# A minibinder for the Rho-binding antiterminator

The target is the Rho-binding antiterminator from a Gammaproteobacteria bacterium.

Target sequence: MTTDYHPIGCDQHSVLELLALRQVPVEVQAITDDGAPSTCSGRVSDLLTRGGAEYLVVRDAGGQTTSIRLDRLVTISRRDGDVLWRRESVV

Starting binder sequence: NLRFLLIVRYIDKKTGNPMMITGLLTGIDPKTGKLKVKIRVIIPGKNEMAQEEVEVPSIEEAYKKILEIAEKNYPKYKPIEAELIIAEAEQ

Predicted complex (target, then binder):
């Protein structure tokens, strides 16, 4: 039995890369710095590495972007509720 | 408007630890026709992340660049799998 402090493995990361490749329209459920739930909507436009952290970039219809740190992502779903990505639990 | 994602998976054969290097097409320089490719290195067990954007003349050169980065900076990791995904942005 192992414990991993890092939120994203290679397989999970590759799913995010595919979302960026196709610019999939999504609803993103995440956690703020304070631990509160947050949501945003848009198309996955990029993955960004900055300052030793990695971010999911989501662009809305108006062209505004939101960057969400990968270790704060909880779920990513389509607007109809279909879950496309979920943070993995460790055993 | 087709885009591509390269995924190259690596393993450190001594430890079994994985690494992944991805290359995502982000643009094409209209004057030169060169591909702008964002290369990302993911080593989840070490929490290492690196990112580099390169301009290459072809997908084959993007793949060679990924292999070059791995050999130069991560010589313990040996490639085990490569995948090319070509897709359009979702409507």
């Amino acid at each position: 039995m192992t414990t991993d402090y890092h939120p994203i493995g290679c397989d999970q990361h590759s799913v995010l890369e595919l979302l960026a490749l196709r610019q999939v329209p999504v609803e993103v459920q995440a956690i703020t710095d304070d631990g509160a739930p947050s949501t945003c909507s848009g198309r996955v436009s990029d993955l960004l590495t900055r300052g030793g952290a990695e971010y999911l970039v989501v662009r809305d219809a108006g062209g505004q972007t939101t960057s969400i740190r990968l270790d704060r992502l909880v779920t990513i779903s389509r607007r109809d509720g279909d879950v496309l990505w979920r943070r993995e639990s460790v055993v | 408007n087709l885009r591509f994602l390269l995924i190259v998976r690596y393993i450190d054969k001594k430890t079994g630890n994985p690494m992944m290097i991805t290359g995502l097409l982000t643009g094409i320089d209209p004057k030169t026709g060169k591909l702008k490719v964002k290369i990302r290195v993911i080593i989840p067990g070490k929490n290492e992340m690196a990112q580099e954007e390169v301009e290459v003349p072809s997908i084959e050169e993007a793949y060679k660049k990924i292999l070059e980065i791995a050999e130069k900076n991560y010589p313990k990791y040996k490639p085990i799998e490569a995948e090319l995904i070509i897709a359009e942005a979702e409507q």

Every structure here is predicted, and every verdict on binding is computed from those models rather than measured.

## The central strands and the fold around them

Step 1. What do M19Y, L24M, R40F and M49I together do to the starting binder?

Prediction: A large predicted loss. Originally, binder R40 forms salt bridges with target E17 and E54, while binder L24 rests on target L21, M49 meets target E54 and M19 grazes target C10. The variant cannot be placed reliably, so its contacts are unknown. Phenylalanine may suit the acidic patch poorly, but no change is isolated. The starting design remains the incumbent, the best so far.

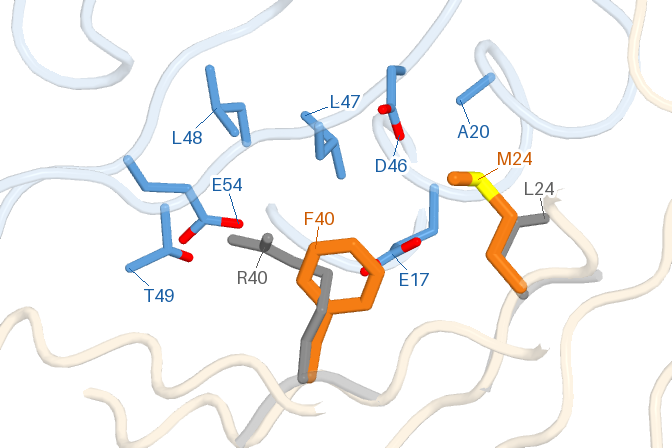
R40F and L24M, overlaid on the earlier pose near target E17, D46, L47 and E54, with old side chains gray, new ones orange and target residues blue. Throughout, dashed lines are the polar contacts of just the one model drawn; the discussion ignores those that don't recur across predictions.

Step 2. How does the binder fare with P79L, in its fifth strand?

Prediction: This change is predicted to stabilize the complex greatly, and it is carried forward. Neither proline nor leucine keeps contact with the target, and binder R3 even loses a hydrogen bond to the target A20 backbone. The contacts do not explain the gain. Proline lacks a backbone amide hydrogen, so leucine may allow a more regular strand.

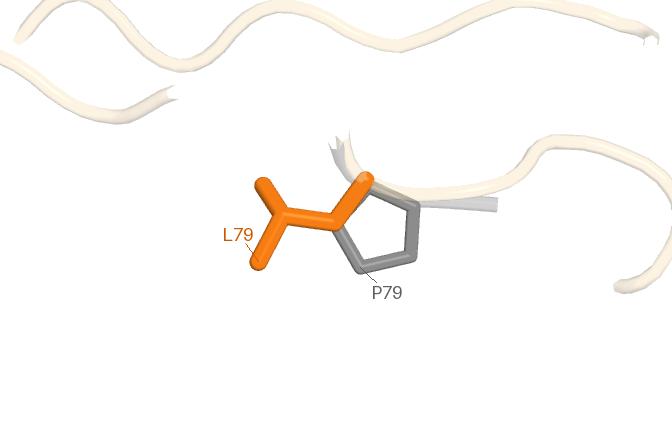
P79L, with no target residue near enough to draw.

Step 3. What follows from combining R40N and M49H?

Prediction: Affinity is expected to fall sharply, so the incumbent stays. Binder N40 touches target H13 and hydrogen-bonds to target E17, but this short, neutral side chain loses arginine's salt bridges. Binder H49 adds a hydrogen bond to target T49 while giving up methionine's contact with target Y5. Either change could be responsible.

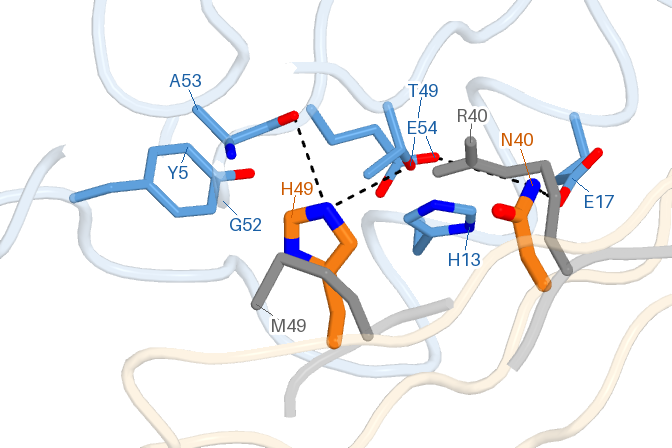
M49H and R40N among target Y5, H13, E17, T49 and E54.

Step 4. What does M49R do by itself?

Prediction: It is predicted to be harmful and is set aside. In the fourth strand, binder M49 lies against target Y5, T49, A53 and E54. Arginine retains only the contact with E54, without forming a salt bridge. In this design it apparently sacrifices packing and gets little for its charge.

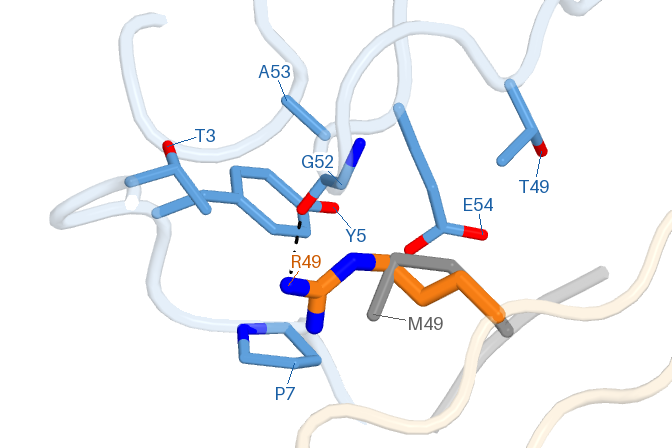
M49R beside target Y5, T49, A53 and E54.

## Across the sheet to the C-terminal tail

Step 5. How do the fourth-strand changes N47P and Q51E affect the complex?

Prediction: They are predicted to destabilize it strongly, and neither is kept. Binder position 47 shifts its contact from target P7 to target G52. Binder E51 keeps glutamine's hydrogen bond to the target T49 backbone and trades packing on that residue for a bond to its side chain. Proline may distort the strand, or the added negative charge may suit this acidic region poorly.

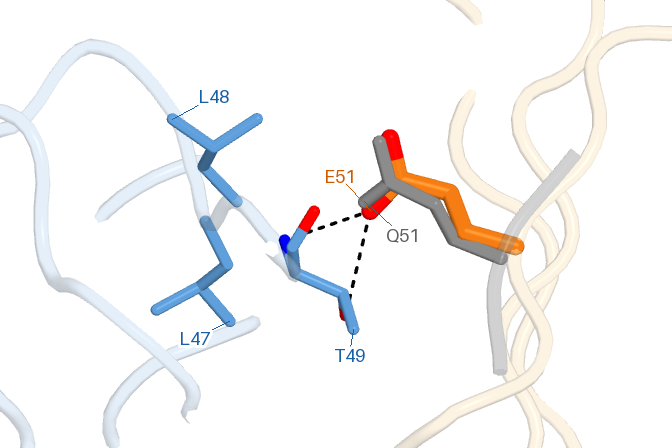
Q51E next to target L47, L48 and T49.

Step 6. What is the effect of L24M with E90Q?

Prediction: The pair is expected to reduce affinity substantially, leaving the incumbent in place. Binder M24 keeps leucine's contact with target L21 and also reaches target E17, but binder I85 loses its hold on target L21. In the tail, neutral Q90 preserves the backbone hydrogen bonds and drops the salt bridge to target R78. Disturbed packing and lost charge are both possible causes.

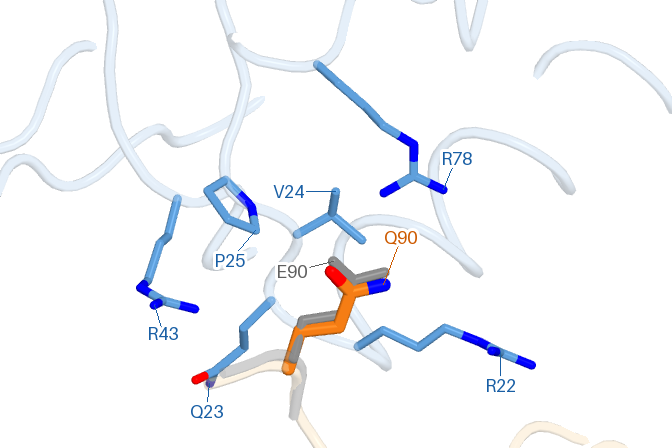
E90Q near target R22, V24, P25, R43 and R78.

Step 7. What happens with two new tyrosines, T22Y and Q51Y?

Prediction: The result is a large predicted loss, and both are dropped. Binder Y22 replaces threonine's hydrogen bond to target E17 with bonds to target C10 and S14. It also covers target H13 and S14, which binder M20 no longer touches. Binder Y51 loses the bond to the target T49 backbone and only skims that residue. The bulky rings may displace better contacts than they create.

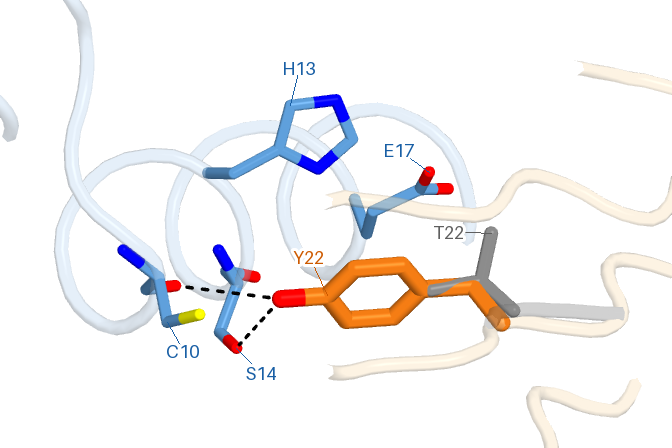
T22Y against target C10, H13, S14 and E17.

Step 8. How does the conservative change M49L fare?

Prediction: Leucine is predicted to destabilize the complex, so methionine stays. Binder L49 touches target Y5, T49, A53 and E54, as methionine does, and adds target G52. These contacts do not account for the loss, although a branched side chain may fit less comfortably than a long, flexible one.

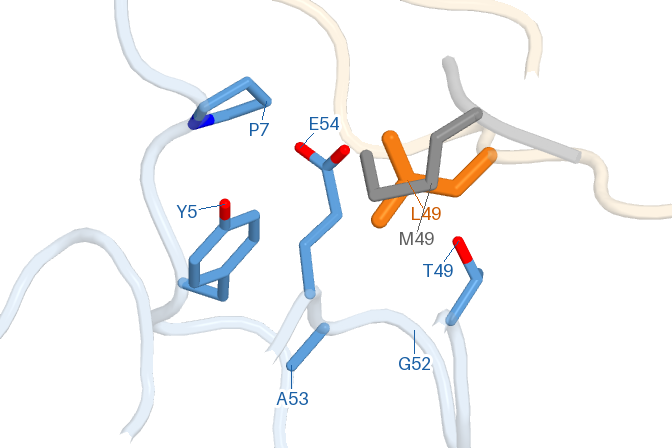
M49L among target Y5, T49, G52, A53 and E54.

Step 9. What comes of pairing E52I with K78R?

Prediction: A predicted gain, and both changes join the incumbent. These positions, in the fourth and fifth strands, make no lasting target contact before or after. Elsewhere, binder R3 regains its bond to the target A20 backbone and binder P44 reaches target I8, while binder Q51 loses packing on target T49. Isoleucine's preference for strands could help indirectly, but neither change can be credited alone.

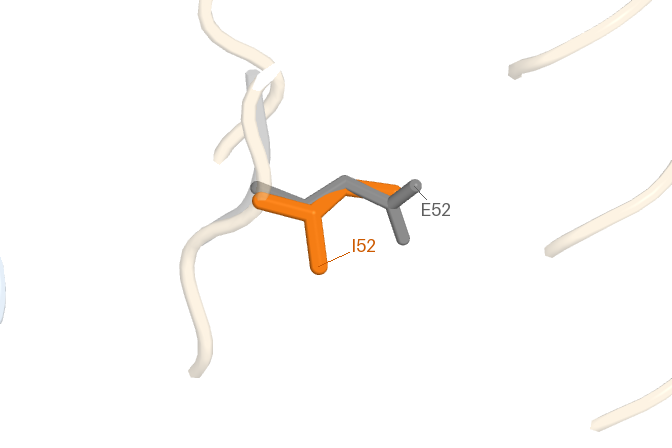
E52I, with no target residue within drawing range.

## The edges of the interface

Step 10. How does the binder respond to R9G, P18V, E88R and A89T?

Prediction: The set is predicted to be very harmful and is discarded. In the incumbent, binder R9 forms a salt bridge with target D11 and a hydrogen bond with target S14. Binder P18 meets target C10, A89 meets target Q23, and E88 brushes target R22. The variant has no dependable bound arrangement. Glycine cannot supply arginine's polar contacts and may loosen the first strand, though the other changes could contribute.

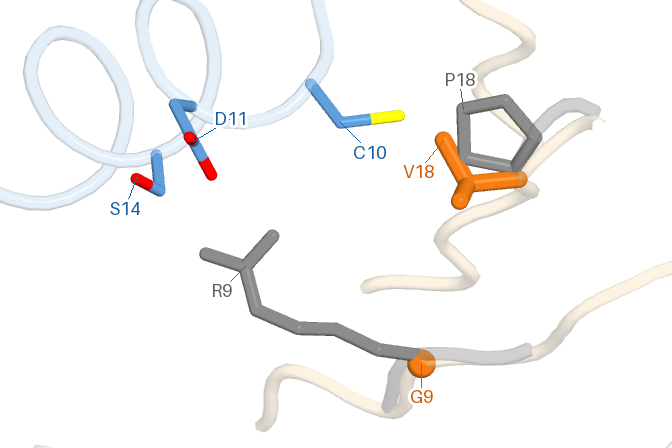
R9G and P18V, overlaid on the earlier pose near target C10, D11 and S14.

Step 11. What do D12H and A89D do together?

Prediction: They are expected to reduce affinity greatly, and the incumbent stands. Binder position 12 has no steady target partner in either form, and D89 touches target Q23 as alanine does. However, binder R3 loses contacts with target A20 and Q23, and the binder Q91 backbone loses its bond to target R43. Aspartate may unsettle the tail, but an indirect effect of D12H is also possible.

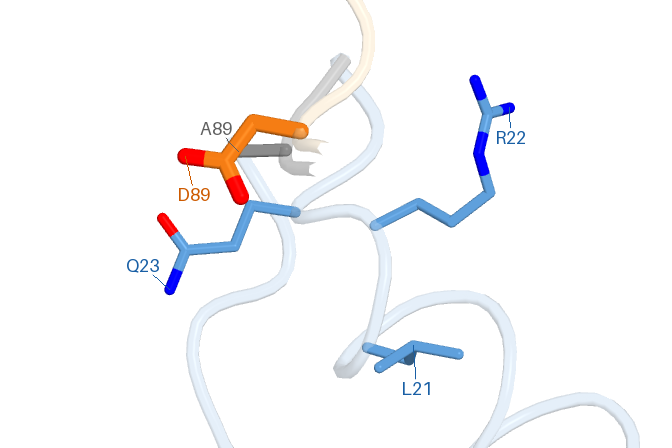
A89D alongside target L21, R22 and Q23.

Step 12. What if M49R is accompanied by D29N?

Prediction: This brings a large predicted loss, so the pair is not adopted. Binder R49 forms a salt bridge with target E54 and reaches target P7 and the I8 backbone, but abandons methionine's packing on target Y5, T49, G52 and A53. Binder P44 and N47 lose contacts with target I8 and P7, respectively. Binder position 29 stays out of the interface. The salt bridge seems insufficient to offset the lost packing.

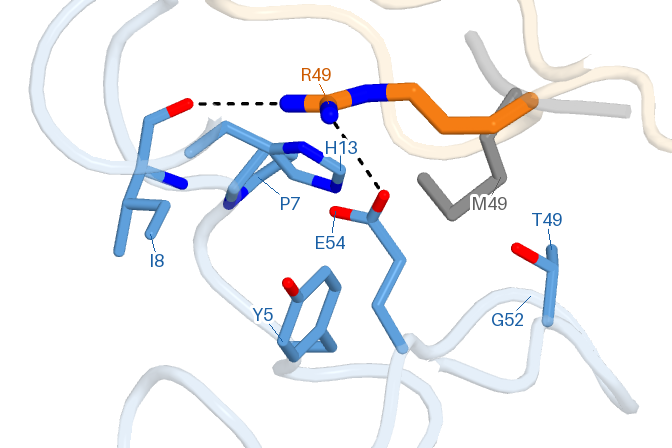
M49R near target Y5, P7, I8 and E54.

Step 13. What if L25M, D29N, G45A and M49R are made together?

Prediction: The combination is expected to enhance affinity and becomes the incumbent. Binder R49 now keeps methionine's packing on target Y5, T49, G52, A53 and E54, adding a hydrogen bond to the G52 backbone and a salt bridge to E54. Binder R40 releases target E54 and bonds to the target L47 backbone.

Only L25M and G45A distinguish this variant from step 12, so one or both make the difference. Neither holds a target contact, and they may instead adjust the fold so that arginine can use both its hydrocarbon stem and its charged tip.

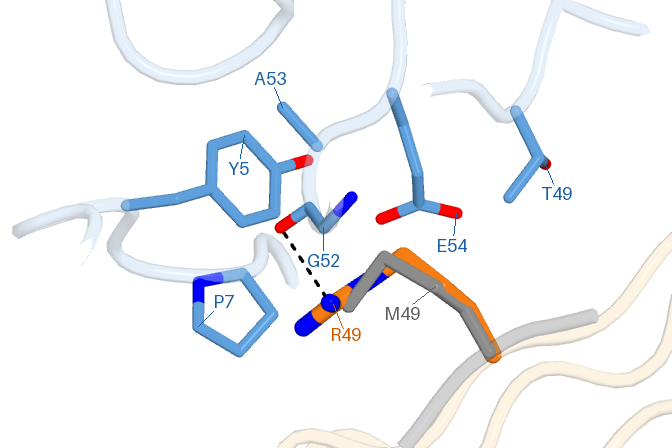
M49R with target Y5, T49, G52, A53 and E54.

## Along the target helix and its flanks

Step 14. What results from R3Y, L5K, R40Y and Q51Y?

Prediction: The changes are predicted to destabilize the complex severely and are not retained. Binder Y3 bonds to target Q23 in place of the target A20 and L21 backbone. Binder K5 gains a salt bridge to target E17 but loses leucine's packing on target E17, L18 and L21. Binder Y40 touches target H13 and forfeits arginine's salt bridges, while Y51 keeps glutamine's contacts. The binder also shifts on the target, possibly because several anchors go at once.

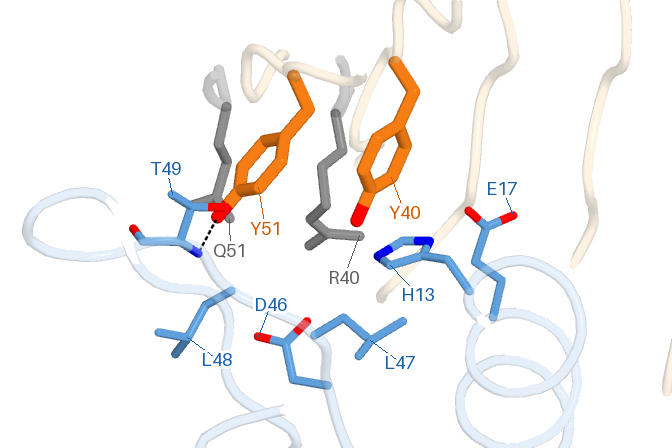
R40Y and Q51Y near target H13, E17, D46, L47 and T49.

Step 15. How do M19S, M20V, L24W and R40K fare as a group?

Prediction: They give a large predicted loss, and the incumbent is unchanged. Binder V20 keeps target C10 but no longer reaches target H13 or S14, and S19 still only grazes target C10. Binder K40 pairs with target E54 instead of E17 and D46. Binder W24 spreads from target L21 onto E17, A20, D46 and L47, while binder R3 loses its hydrogen bonds and L5 leaves target L21. Tryptophan may crowd its neighbors, though its effect is not isolated.

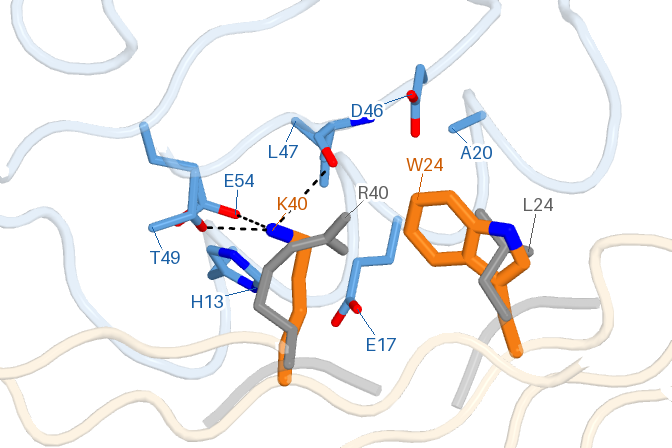
R40K and L24W among target E17, A20, D46, L47 and E54.

Step 16. What happens with the smaller side chains of R3V and I85A?

Prediction: Together they are predicted to be highly harmful, so neither is kept. Binder V3 still touches target L21, but its side chain cannot donate arginine's hydrogen bonds to the target A20 and L21 backbone. Binder A85 hardly reaches target L18 and L21, where isoleucine sits snugly. Both changes plausibly loosen the grip on this end of the helix.

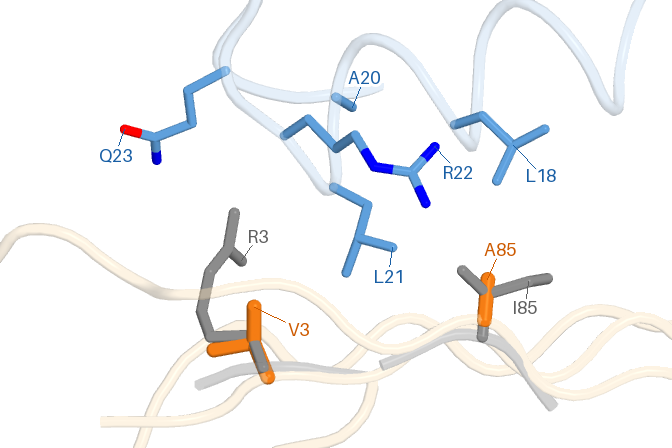
R3V and I85A facing target L18, A20, L21 and R22.

Step 17. What does R3T do alone?

Prediction: Threonine is expected to reduce affinity, and arginine stays. Binder T3 makes only glancing contact with target L21 and loses the bonds to the target A20 and L21 backbone. Farther away, binder Q51 loses its bond to target T49. A polar group alone seems inadequate here without the length to reach the helix's carbonyl oxygens.

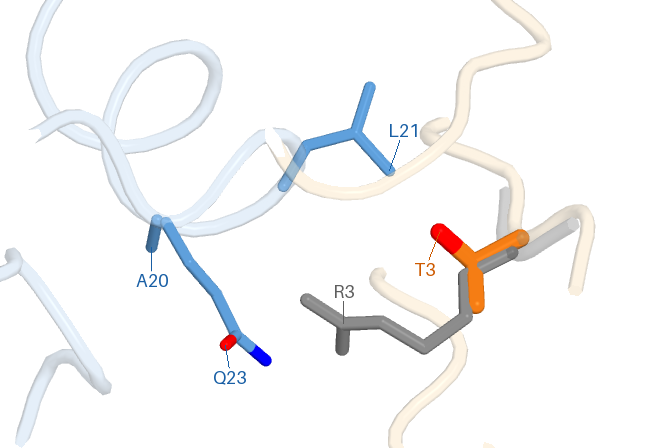
R3T beside target A20, L21 and Q23.

Step 18. How does P18Y, in the second strand, affect the design?

Prediction: It is predicted to be harmless but no improvement, so the incumbent remains. Binder P18 rests against target C10, whereas tyrosine only brushes it. Meanwhile, binder R40 exchanges its bond to the target L47 backbone for interactions with target H13 and E54. The proline contact may matter little, or this rearrangement may compensate.

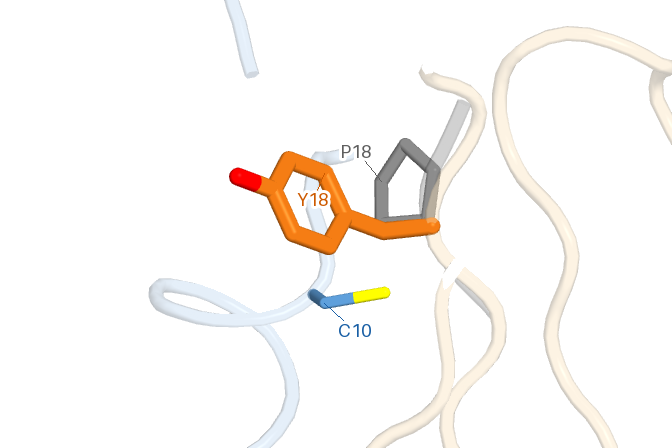
P18Y next to target C10.

Step 19. What is the effect of R40H with E90Q?

Prediction: Expected affinity is about the same, and the incumbent is retained. Binder H40 loses the salt bridges to target E17 and D46, but keeps the bond to the target L47 backbone, lies against target L48 and T49, and hydrogen-bonds to T49. Binder Q90 loses its salt bridges to target R22 and R78 and some packing, yet keeps its backbone bonds.

These salt bridges therefore appear dispensable in this setting. That casts suspicion on L24M in step 6, although the surrounding sequence differs.

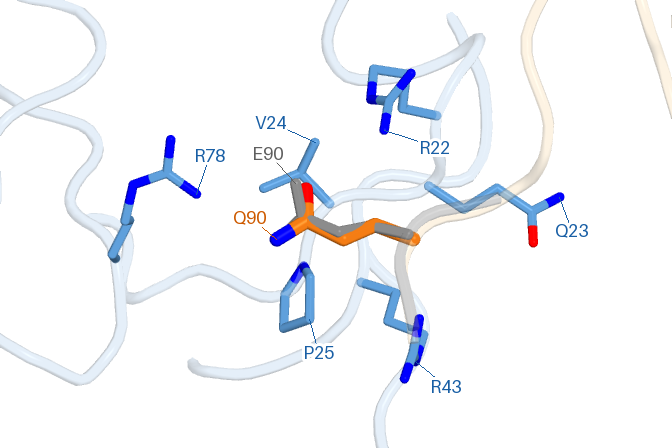
E90Q among target R22, P25, R43 and R78.

## The whole interface

The best design is the incumbent from step 13, carrying L25M, D29N, G45A, M49R, E52I, K78R and P79L. It shows a large predicted gain over the start, and its interface is modelled with confidence.

Final binder sequence: NLRFLLIVRYIDKKTGNPMMITGLMTGINPKTGKLKVKIRVIIPAKNERAQIEVEVPSIEEAYKKILEIAEKNYPKYRLIEAELIIAEAEQ

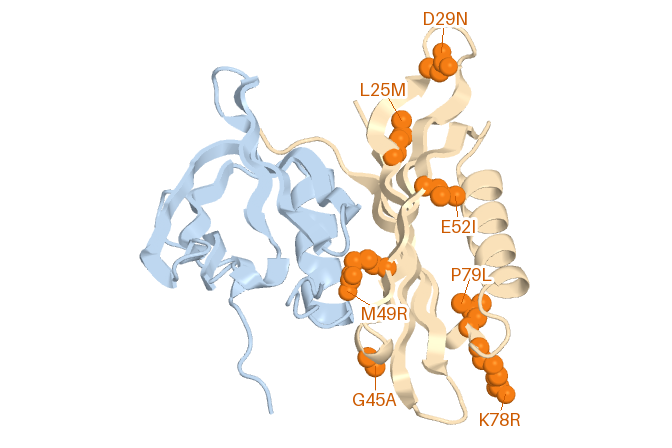
The final complex, with the target pale blue, the binder pale orange and side chains that differ from the start as orange spheres.

The predictions favor a sheet that covers target L18 and L21 with medium-sized hydrophobic side chains, supplied by binder L5, L24 and I85. Binder M20 and T22 extend that coverage along the helix. At its end, a long hydrogen-bond donor is preferred at binder position 3, a preference supported by a single change. Support for most other positions, including binder R9 opposite target D11, comes from combined changes and is less certain.

Beside the helix, the favored designs hydrogen-bond to the target L47 and T49 backbone through binder K38, R40 and Q51. Histidine can stand in at position 40 in at least one setting. Binder position 49 does best with a long, flexible side chain lying across target Y5, T49, A53 and E54. Methionine serves, and arginine appears in an improved design only where that packing survives. In the tail, binder position 90 makes backbone hydrogen bonds to target R22 and R43, and its charge appears negotiable.

The predictions also reward changes away from the interface, most clearly leucine for proline at binder position 79. They disfavor shortening binder R3, and they disfavor combinations that trim the hydrophobic patch, place a charge within it, or put bulky aromatic rings at binder positions 22, 24 or 40.